# Side-chain replacements in an antibody Fv against a Gilliamella acyl carrier protein

The surface that the Fv covered on its target, an acyl carrier protein from Gilliamella, was mostly helical, with a few loop residues, and mixed polar and charged side chains with hydrophobic ones. All structures and outcomes here are model-based predictions, untested by experiment.

Target sequence: MTNVKNIKNEIVSLLVNNYGIDNENLTNGVTFQQLGIDSIVILDIHFDIEQKFEIDIPEGDINVQQNLTDLVCYLENRNK

Starting design: VH: EVQLVESGGGLVKPGGSLKLSCTASGFTFSNYKMSWVRQTPEKRLEWVAFINPRGTLSYYPDTVKGRFTISRDNAENTLYLQMSSLKSEDTAIYYCARKGHTPFEYWGLGTTLTVSS VL: DIQMTQSPSSLSASLGGRVTITCKASQDIGNLLAWYQHKPGKGPRLLIHYSDELEPGIPSRFSGSGSGRDYSFSISNLEPEDVATYYCLQYLSPSSFGAGTKLELK

This is the structural model for those sequences.
């Protein structure tokens, strides 16, 4: 992953501004499924993340059972 | 070169409706998220609508939610904003903007909506 | 929502001079801040994102800096073409603009 100063803030920005998610709900461990994100929308998020971070992510590694912390941790580990 | 050209602005009475269009060229329109952003007479800039590349998701700030509808026709490279129940506060220059890796990275020239009695 | 306080609202400066515009966010925005130039009859032009990253084709006399809540934008070696209104944008959540700064030449 290139040129990302703060992975968490970038993901929050994406989710809030492009998917209409309330920032307050992203800090309490709520899963994407509980936020109302379905399996079709998660594929859009997956694609946006691949473009933003310029990486290839295996299908299923980003999914609706995750919360913000899970996703950020996953992306930080791929940034190594 | 990326080009965005808005049209459809005009004078409308309060409670009226108007539909704006934005024609895109110079890029693969269907790959990009799009937004409408307006500039008020006080020169403030405000985001008013968002749509994803496929046109299946759209979002609005509370100030326009329920009154504005963003849509797109990817075959015609055209973005739309349907506005209804218009208020004097909606008077503004409306810009079509492309979103990509960076926020609001390309803008059109704008089209003016005036809502007046 | 995040409020952006942009200062000053207007300023005048001489050709070849330097100006600085500031934006203060109501909370930490993690450098998710952009700067735009807007001239009448045209759409806004993105100059800088991530607080300090120049967009392709933007002259190096434009610069940005800052972190947390406090951000600055500077133009050095002012030219006549720099007459415009400048806006900051935070894009952490939900995106919001500063009120703008009108730059004029003396």
């Amino acid at each position: 992953m290139t040129n990302v100063k703060n992975i968490k803030n970038e993901i929050v920005s994406l989710l809030v501004n492009n998917y209409g998610i309330d920032n307050e709900n992203l800090t309490n461990g709520v899963t994407f499924q509980q936020l109302g994100i379905d399996s079709i929308v998660i594929l859009d998020i997956h694609f946006d993340i691949e473009q933003k971070f310029e990486i290839d992510i295996p299908e299923g590694d980003i999914n609706v059972q995750q919360n913000l912390t899970d996703l950020v941790c996953y992306l930080e580990n791929r940034n190594k | 070169e990326v080009q965005l050209v808005e049209s459809g602005g005009g004078l409308v009475k309060p409670g009226g409706s108007l539909k704006l269009s934005c024609t895109a060229s110079g890029f693969t329109f269907s790959n990009y998220k799009m937004s409408w952003v307006r500039q008020t007479p006080e020169k403030r800039l405000e985001w008013v609508a968002f749509i994803n590349p496929r046109g299946t998701l759209s979002y609005y700030p509370d100030t326009v939610k329920g009154r504005f509808t963003i849509s797109r026709d990817n075959a015609e490279n055209t973005l739309y904003l349907q506005m209804s129940s218009l208020k004097s506060e909606d008077t503004a220059i409306y810009y079509c903007a492309r979103k990509g890796h960076t926020p609001f990275e390309y803008w059109g020239l704008g089209t003016t909506l005036t809502v007046s009695s | 929502d995040i409020q952006m306080t942009q200062s000053p609202s207007s300023l005048s400066a001489s050709l070849g001079g330097r100006v600085t515009i500031t934006c203060k966010a109501s909370q930490d925005i993690g450098n998710l801040l952009a700067w735009y130039q807007h001239k009448p009859g045209k759409g806004p032009r993105l100059l800088i994102h991530y607080s300090d990253e120049l967009e392709p084709g933007i002259p190096s006399r434009f610069s940005g800096s800052g972190s947390g809540r406090d951000y600055s934008f500077s133009i050095s070696n002012l030219e006549p073409e720099d007459v415009a209104t400048y806006y900051c944008l935070q894009y952490l959540s939900p995106s919001s603009f500063g009120a703008g700064t009108k730059l004029e030449l003396k």

Binder residues are marked HC (heavy chain) or LC (light chain) and numbered sequentially along each chain; unmarked residues belong to the target. Each variant was made from, and compared with, the best design so far, called the incumbent.

## HC G100D/HC H101F/LC Y50H

Introducing HC G100D/HC H101F/LC Y50H increased the predicted affinity. In CDR-H3, HC H101 had only grazed K52, whereas phenylalanine packed against D48, Q51 and K52, plausibly using their aliphatic portions. HC position 100 made no steady contact either way. In CDR-L2, LC H50 gave up the tyrosine's hydrogen bonds to K5 and E10, and HC N52 lost its bond to D44. The new packing may have outweighed these losses, and all three replacements were carried forward.

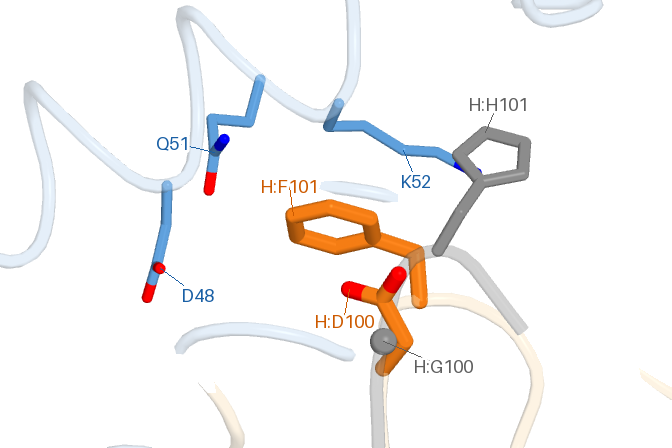
HC H101F and HC G100D near D48, Q51 and K52, with old side chains gray, new ones orange and target residues blue. Throughout, dashed lines are the polar contacts of just the one model drawn; a bond that most other predictions lack is treated as absent in the text.

## HC T56H/LC L92G/LC S95A

For HC T56H/LC L92G/LC S95A, binding was expected to be far weaker than the incumbent's. No reliable pose emerged. HC T56 had made no steady contact, but in CDR-L3, LC L92 had packed on N9 and V12 and LC S95 had hydrogen-bonded to N17. Removing the leucine side chain and serine hydroxyl may have unseated that loop.

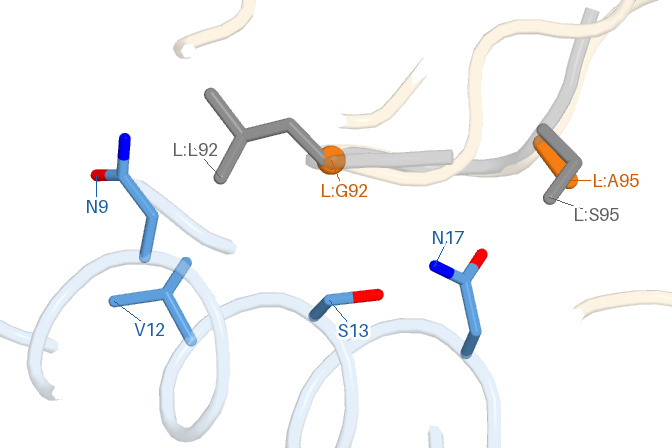
LC L92G and LC S95A with N9, V12, S13 and N17.

## LC G30Y/LC E53S

Judged against the incumbent, LC G30Y/LC E53S conferred greatly diminished predicted binding. Again the complex could not be placed with confidence. LC G30, in CDR-L1, had only brushed N9, and LC E53 had no steady partner. A tyrosine may not fit where glycine sat, but the contacts did not settle this.

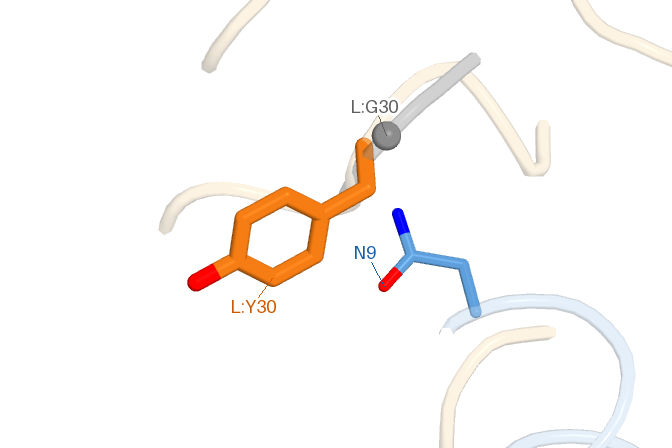
LC G30Y beside N9.

## HC T56H/HC P103L

The prediction for HC T56H/HC P103L was a large rise in binding. In CDR-H2, histidine hydrogen-bonded to the D44 carboxylate, which threonine had not engaged. HC position 103 made no steady contact before or after, yet its neighbors shifted: HC F101 exchanged Q51 for packing on E10 and a backbone bond to N18, and HC T102 bonded to S13. Removing proline perhaps let CDR-H3 settle. Both replacements entered the incumbent.

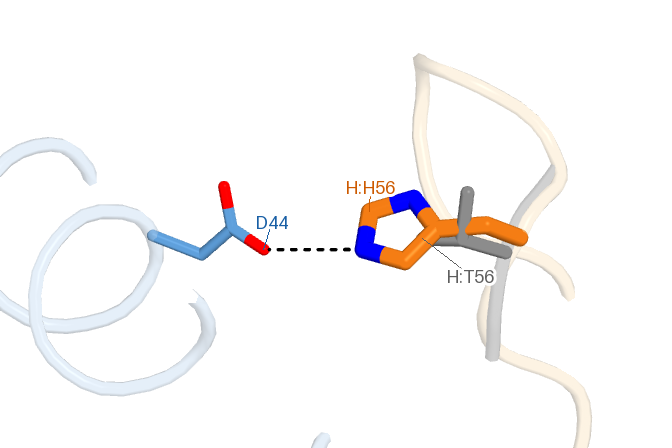
HC T56H beside D44.

## HC K33Y/LC S93L

Modelling placed HC K33Y/LC S93L far below the incumbent. In CDR-H1, tyrosine traded the lysine's salt bridge with D48 for packing there and hydrogen bonds to Y19 and D48. LC L93 lost the serine's packing on V16 but made a backbone bond to N17. CDR-L1 lost contacts with N6 and E10, so the added bulk may have displaced other parts of the interface.

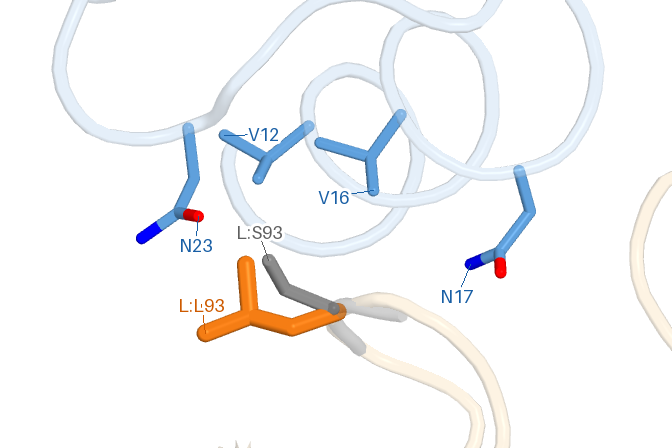
LC S93L with V12, V16, N17 and N23.

## HC H56T/LC P94K

In the modelled complex, HC H56T/LC P94K bound about as favorably as the incumbent, which was retained. The reversion removed the histidine's bond to D44. LC K94 exchanged proline's packing on V16 for a backbone bond to N17, while LC S95 lost a bond to N17. Unless the lysine compensated, HC H56 probably contributed less to the earlier gain than HC L103.

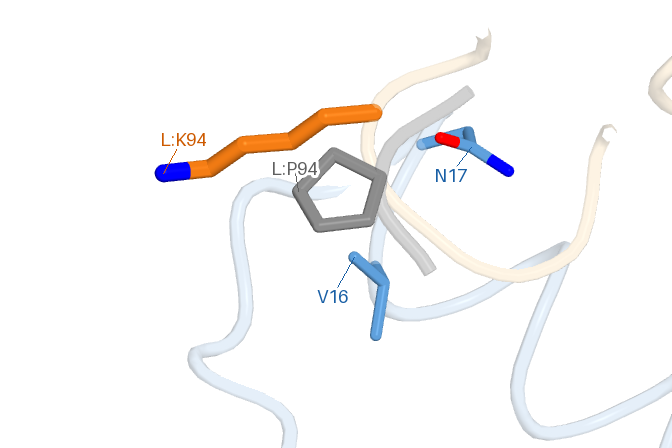
LC P94K with V16 and N17.

## HC T102Y/LC E53V/LC S93A

Introducing HC T102Y/LC E53V/LC S93A decreased the predicted affinity. Tyrosine reached E10 and K52 but lost the threonine's bond to S13, and neighboring HC F101 came away from E10 and L14. LC V53 could not keep the salt bridge that the glutamate had by then formed with K5, and LC A93 left V16 and N23. The new hydrogen bonds apparently did not repay these losses.

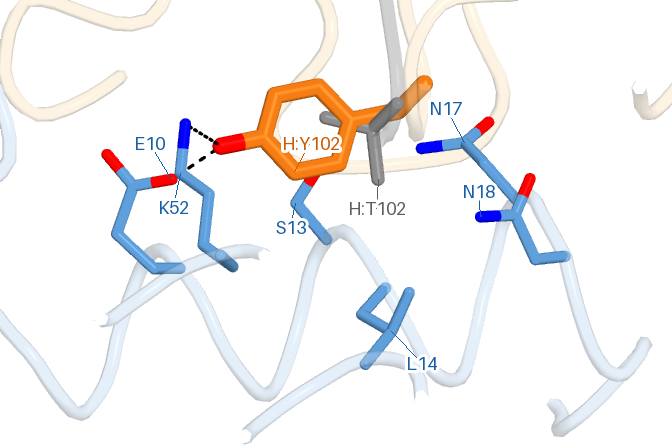
HC T102Y with E10, S13, L14, N17, N18 and K52.

## HC K33R/LC Y91M

HC K33R/LC Y91M was expected to bind more weakly than the incumbent. Arginine preserved the D48 salt bridge but not the packing on N18. LC M91 kept the bonds to S13 and N17, which run through the backbone. CDR-H3 lost some packing on E10 and L14, suggesting that these long, flexible side chains disturbed their surroundings.

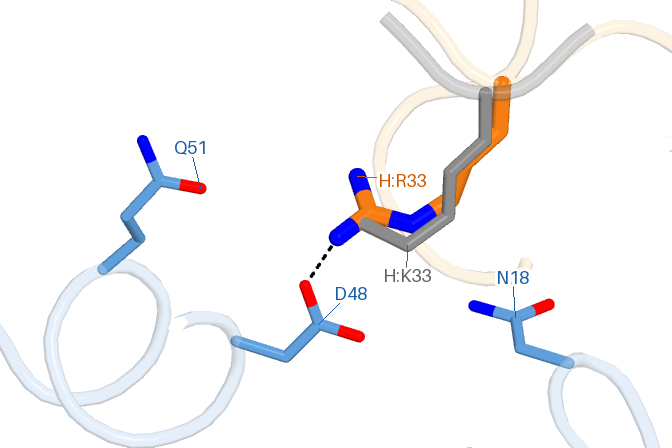
HC K33R with N18, D48 and Q51.

## HC Y59K/LC P94H

Relative to the incumbent, HC Y59K/LC P94H greatly diminished predicted binding. HC Y59, in CDR-H2, had lain across N18, Y19 and G20 and hydrogen-bonded to the Y19 backbone. Lysine, lacking ring and hydroxyl, lost both that bond and the N18 packing. LC H94 still packed on V16, although bonds from HC T102 to S13 and LC S95 to N17 disappeared. Since LC position 94 had tolerated lysine, the tyrosine's removal seemed the likelier cause.

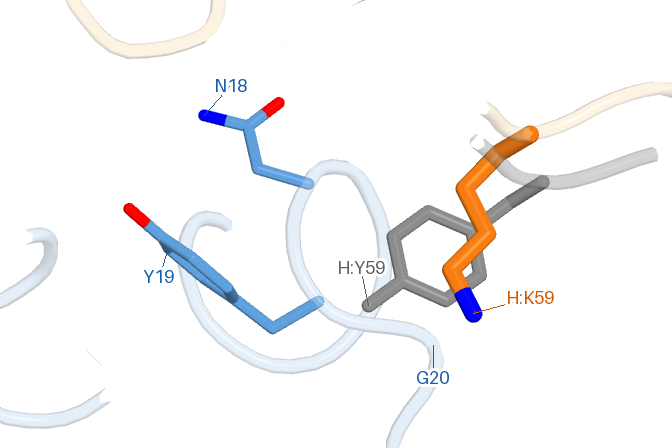
HC Y59K with N18, Y19 and G20.

## HC F101H/HC T102S

For HC F101H/HC T102S, the computed call was that binding was down. Histidine kept the N18 backbone bond and K52 packing but lost E10, L14 and D48. Serine still bonded to S13, but without threonine's methyl group it packed on N17 rather than L14. With the hydrogen bonds preserved, lost nonpolar contact was the likely cost.

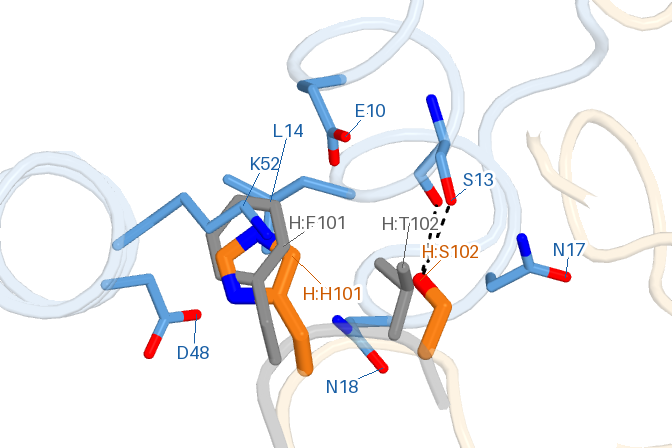
HC F101H and HC T102S with E10, S13, L14, N17, N18, D48 and K52.

## HC N52A/LC L32I/LC L92V

Predictions put HC N52A/LC L32I/LC L92V below the incumbent. Alanine removed a marginal contact with D44, and LC I32 packed on N9 and E10 as leucine had. The shorter LC V92 kept N9 but no longer reached V12, the clearest loss and a plausible cause.

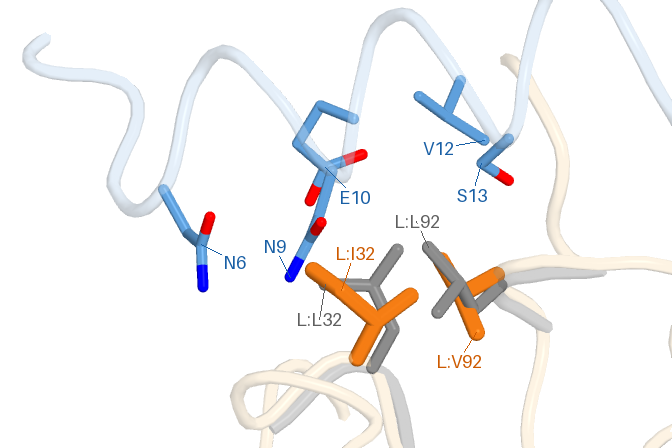
LC L92V and LC L32I with N6, N9, E10, V12 and S13.

## HC T102I/LC N31R

In the model, HC T102I/LC N31R bound far less favorably than the incumbent. Isoleucine packed on S13, L14 and N17 but had no hydroxyl for bonding to S13. LC R31 found no steady partner, and the light chain lost its bond to N6 and salt bridge with K5. Burying S13 without its partner, or adding positive charge near K5, could have been responsible.

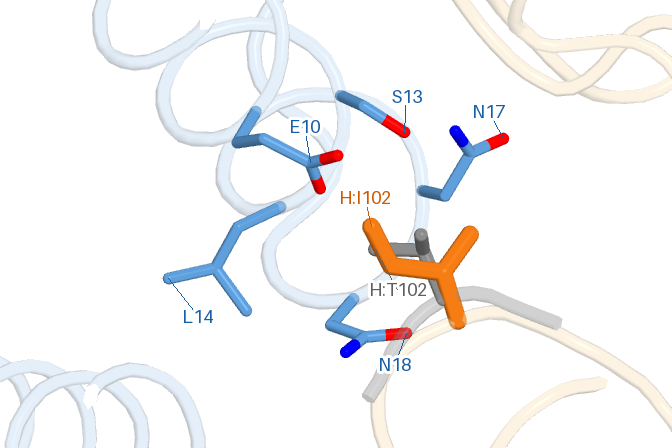
HC T102I with E10, S13, L14, N17 and N18.

## HC K33P/LC Y91H

Introducing HC K33P/LC Y91H raised the predicted affinity. Proline gave up the D48 salt bridge and scarcely reached N18, while LC H91 retained the backbone bonds to S13 and N17. HC T102 gained packing on N17, and LC L32 left E10. These contacts did not explain the gain, but they showed that the salt bridge was dispensable in this setting. Both replacements were carried forward.

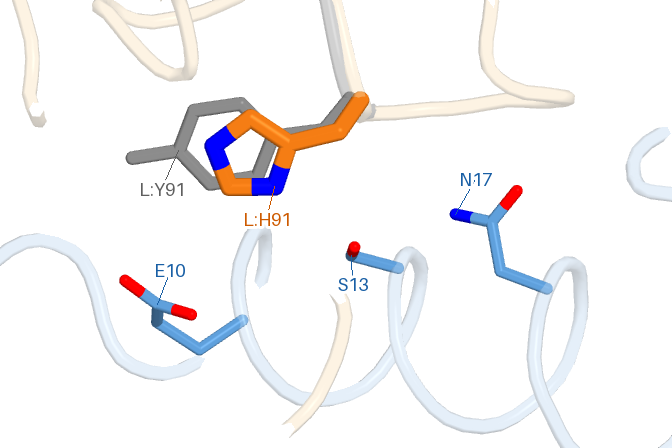
LC Y91H with E10, S13 and N17.

## LC L92G/LC P94K

For LC L92G/LC P94K, expected binding was far weaker than the incumbent's. The Fv adopted a different pose. Glycine lost the leucine's contacts with N9, V12 and N17 and merely brushed D22, while lysine lost V16. LC P94K had been tolerated in another pairing, whereas both variants carrying LC L92G lost the pose, implicating the leucine as an anchor.

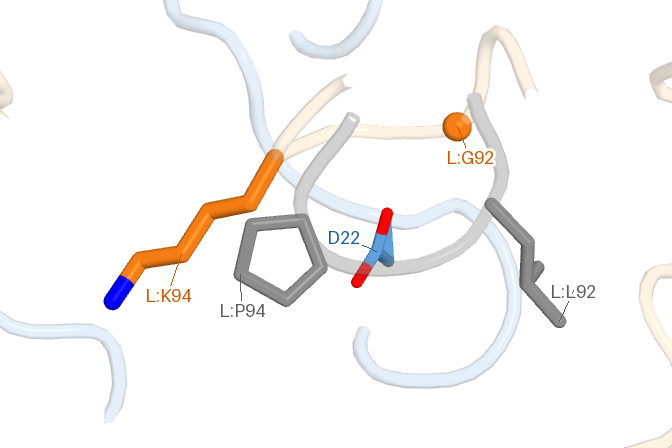
LC L92G and LC P94K with D22, the old binder laid onto the new pose.

## HC F50M/LC L92N

Judged against the incumbent, HC F50M/LC L92N conferred diminished predicted binding. Methionine, in CDR-H2, packed on N18 as phenylalanine had. LC N92, similar to leucine in size but polar, only grazed V12, S13 and N17. New heavy-chain contacts with D44, F47 and Q51 did not make up the difference, consistent with a need for hydrophobic packing at LC position 92.

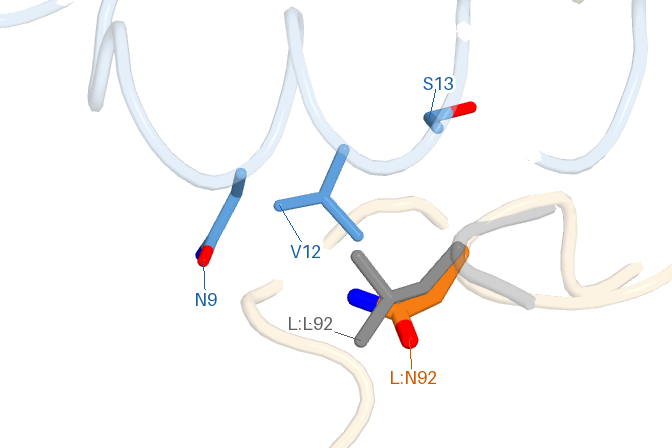
LC L92N with N9, V12 and S13.

## HC H56T/HC T102S/LC N31D

The prediction for HC H56T/HC T102S/LC N31D was a fall in binding. HC T56 lost the D44 bond, and HC S102 kept its bond to S13 but not the packing there. LC D31 only approached K5. Although CDR-L2 gained polar contacts with K5 and E10, HC K99 lost its bond to N18. A looser CDR-H3 would fit both variants containing HC T102S.

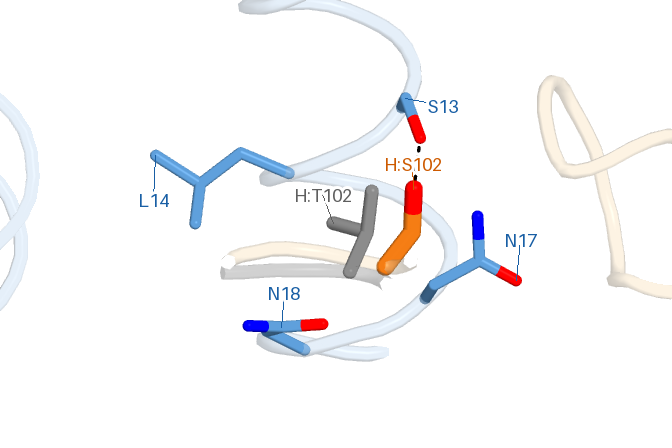
HC T102S with S13, L14, N17 and N18.

## HC R54K/HC F101V/LC S95N

Modelling ranked HC R54K/HC F101V/LC S95N far below the incumbent. Despite its charge, lysine did not reproduce the arginine's salt bridge with D44. HC V101 kept the N18 backbone bond but lost all the ring's packing, suggesting that hydrophobicity without reach was insufficient. LC N95 lost the side-chain bond to N17. Any of these losses could have contributed.

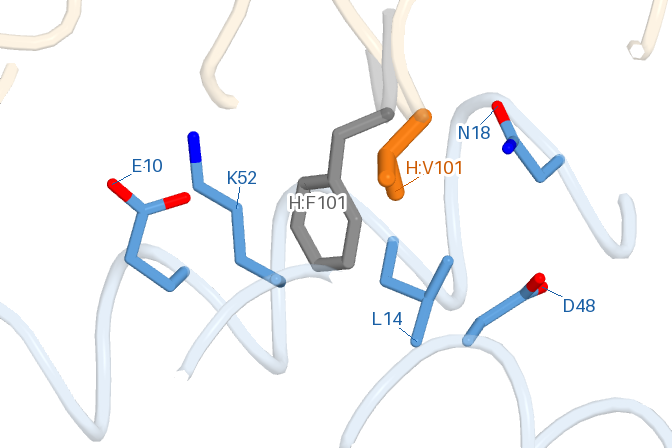
HC F101V with E10, L14, N18, D48 and K52.

## HC F50W/HC Y59F/LC S93F

In the modelled complex, HC F50W/HC Y59F/LC S93F bound far less favorably than the incumbent. Tryptophan added a hydrogen bond to N18. HC F59 kept the tyrosine's packing but, without a hydroxyl, lost the bond to the Y19 backbone, as lysine had. LC F93 moved from V16 to N17 and N23. The missing hydroxyl and crowding by larger rings were both plausible causes.

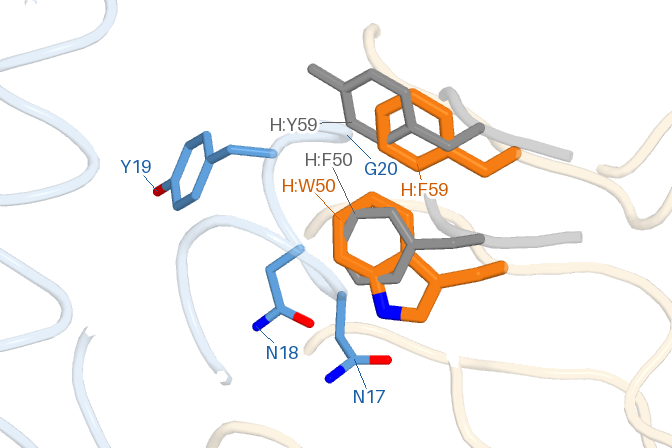
HC Y59F and HC F50W with N17, N18, Y19 and G20.

## What the predictions favored

The best design carried HC K33P/HC T56H/HC G100D/HC H101F/HC P103L/LC Y50H/LC Y91H. It had a confidently modelled interface and was predicted to bind far better than the starting design.

Final design: VH: EVQLVESGGGLVKPGGSLKLSCTASGFTFSNYPMSWVRQTPEKRLEWVAFINPRGHLSYYPDTVKGRFTISRDNAENTLYLQMSSLKSEDTAIYYCARKDFTLFEYWGLGTTLTVSS VL: DIQMTQSPSSLSASLGGRVTITCKASQDIGNLLAWYQHKPGKGPRLLIHHSDELEPGIPSRFSGSGSGRDYSFSISNLEPEDVATYYCLQHLSPSSFGAGTKLELK

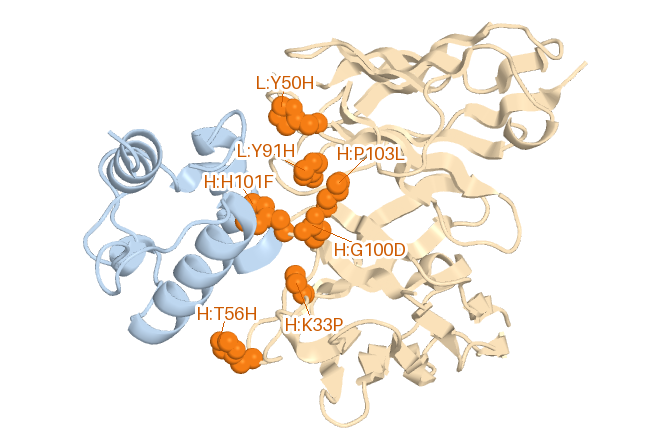
The whole final complex, with the target pale blue, the binder pale orange and side chains differing from the start as orange spheres.

Because replacements were made in groups, the preferences at single positions remain inferences. The predictions favored a large nonpolar ring at HC F101, spanning E10, L14, D48 and K52, beside HC T102, whose hydroxyl and methyl suited S13 and its surroundings. They also favored leucine at LC 92 over N9 and V12, and tyrosine at HC 59 for both its ring and its bond to the Y19 backbone.

Around these positions, N17 was held by the CDR-L3 backbone and the small hydroxyl of LC S95, and N18 by HC F50, HC K99 and the HC F101 backbone. Complementary charges lay at the edges, with HC R54 at D44, supported by HC H56, and LC E53 at K5. Leucine was favored over proline at HC 103, possibly through loop shape.

The predictions argued against shrinking HC 101 or LC 92, removing the hydroxyls of HC 59, HC 102 or LC 95, and adding bulk at HC 33, LC 30 or LC 93. Extra hydrogen bonds elsewhere did not rescue variants that disturbed this central fit.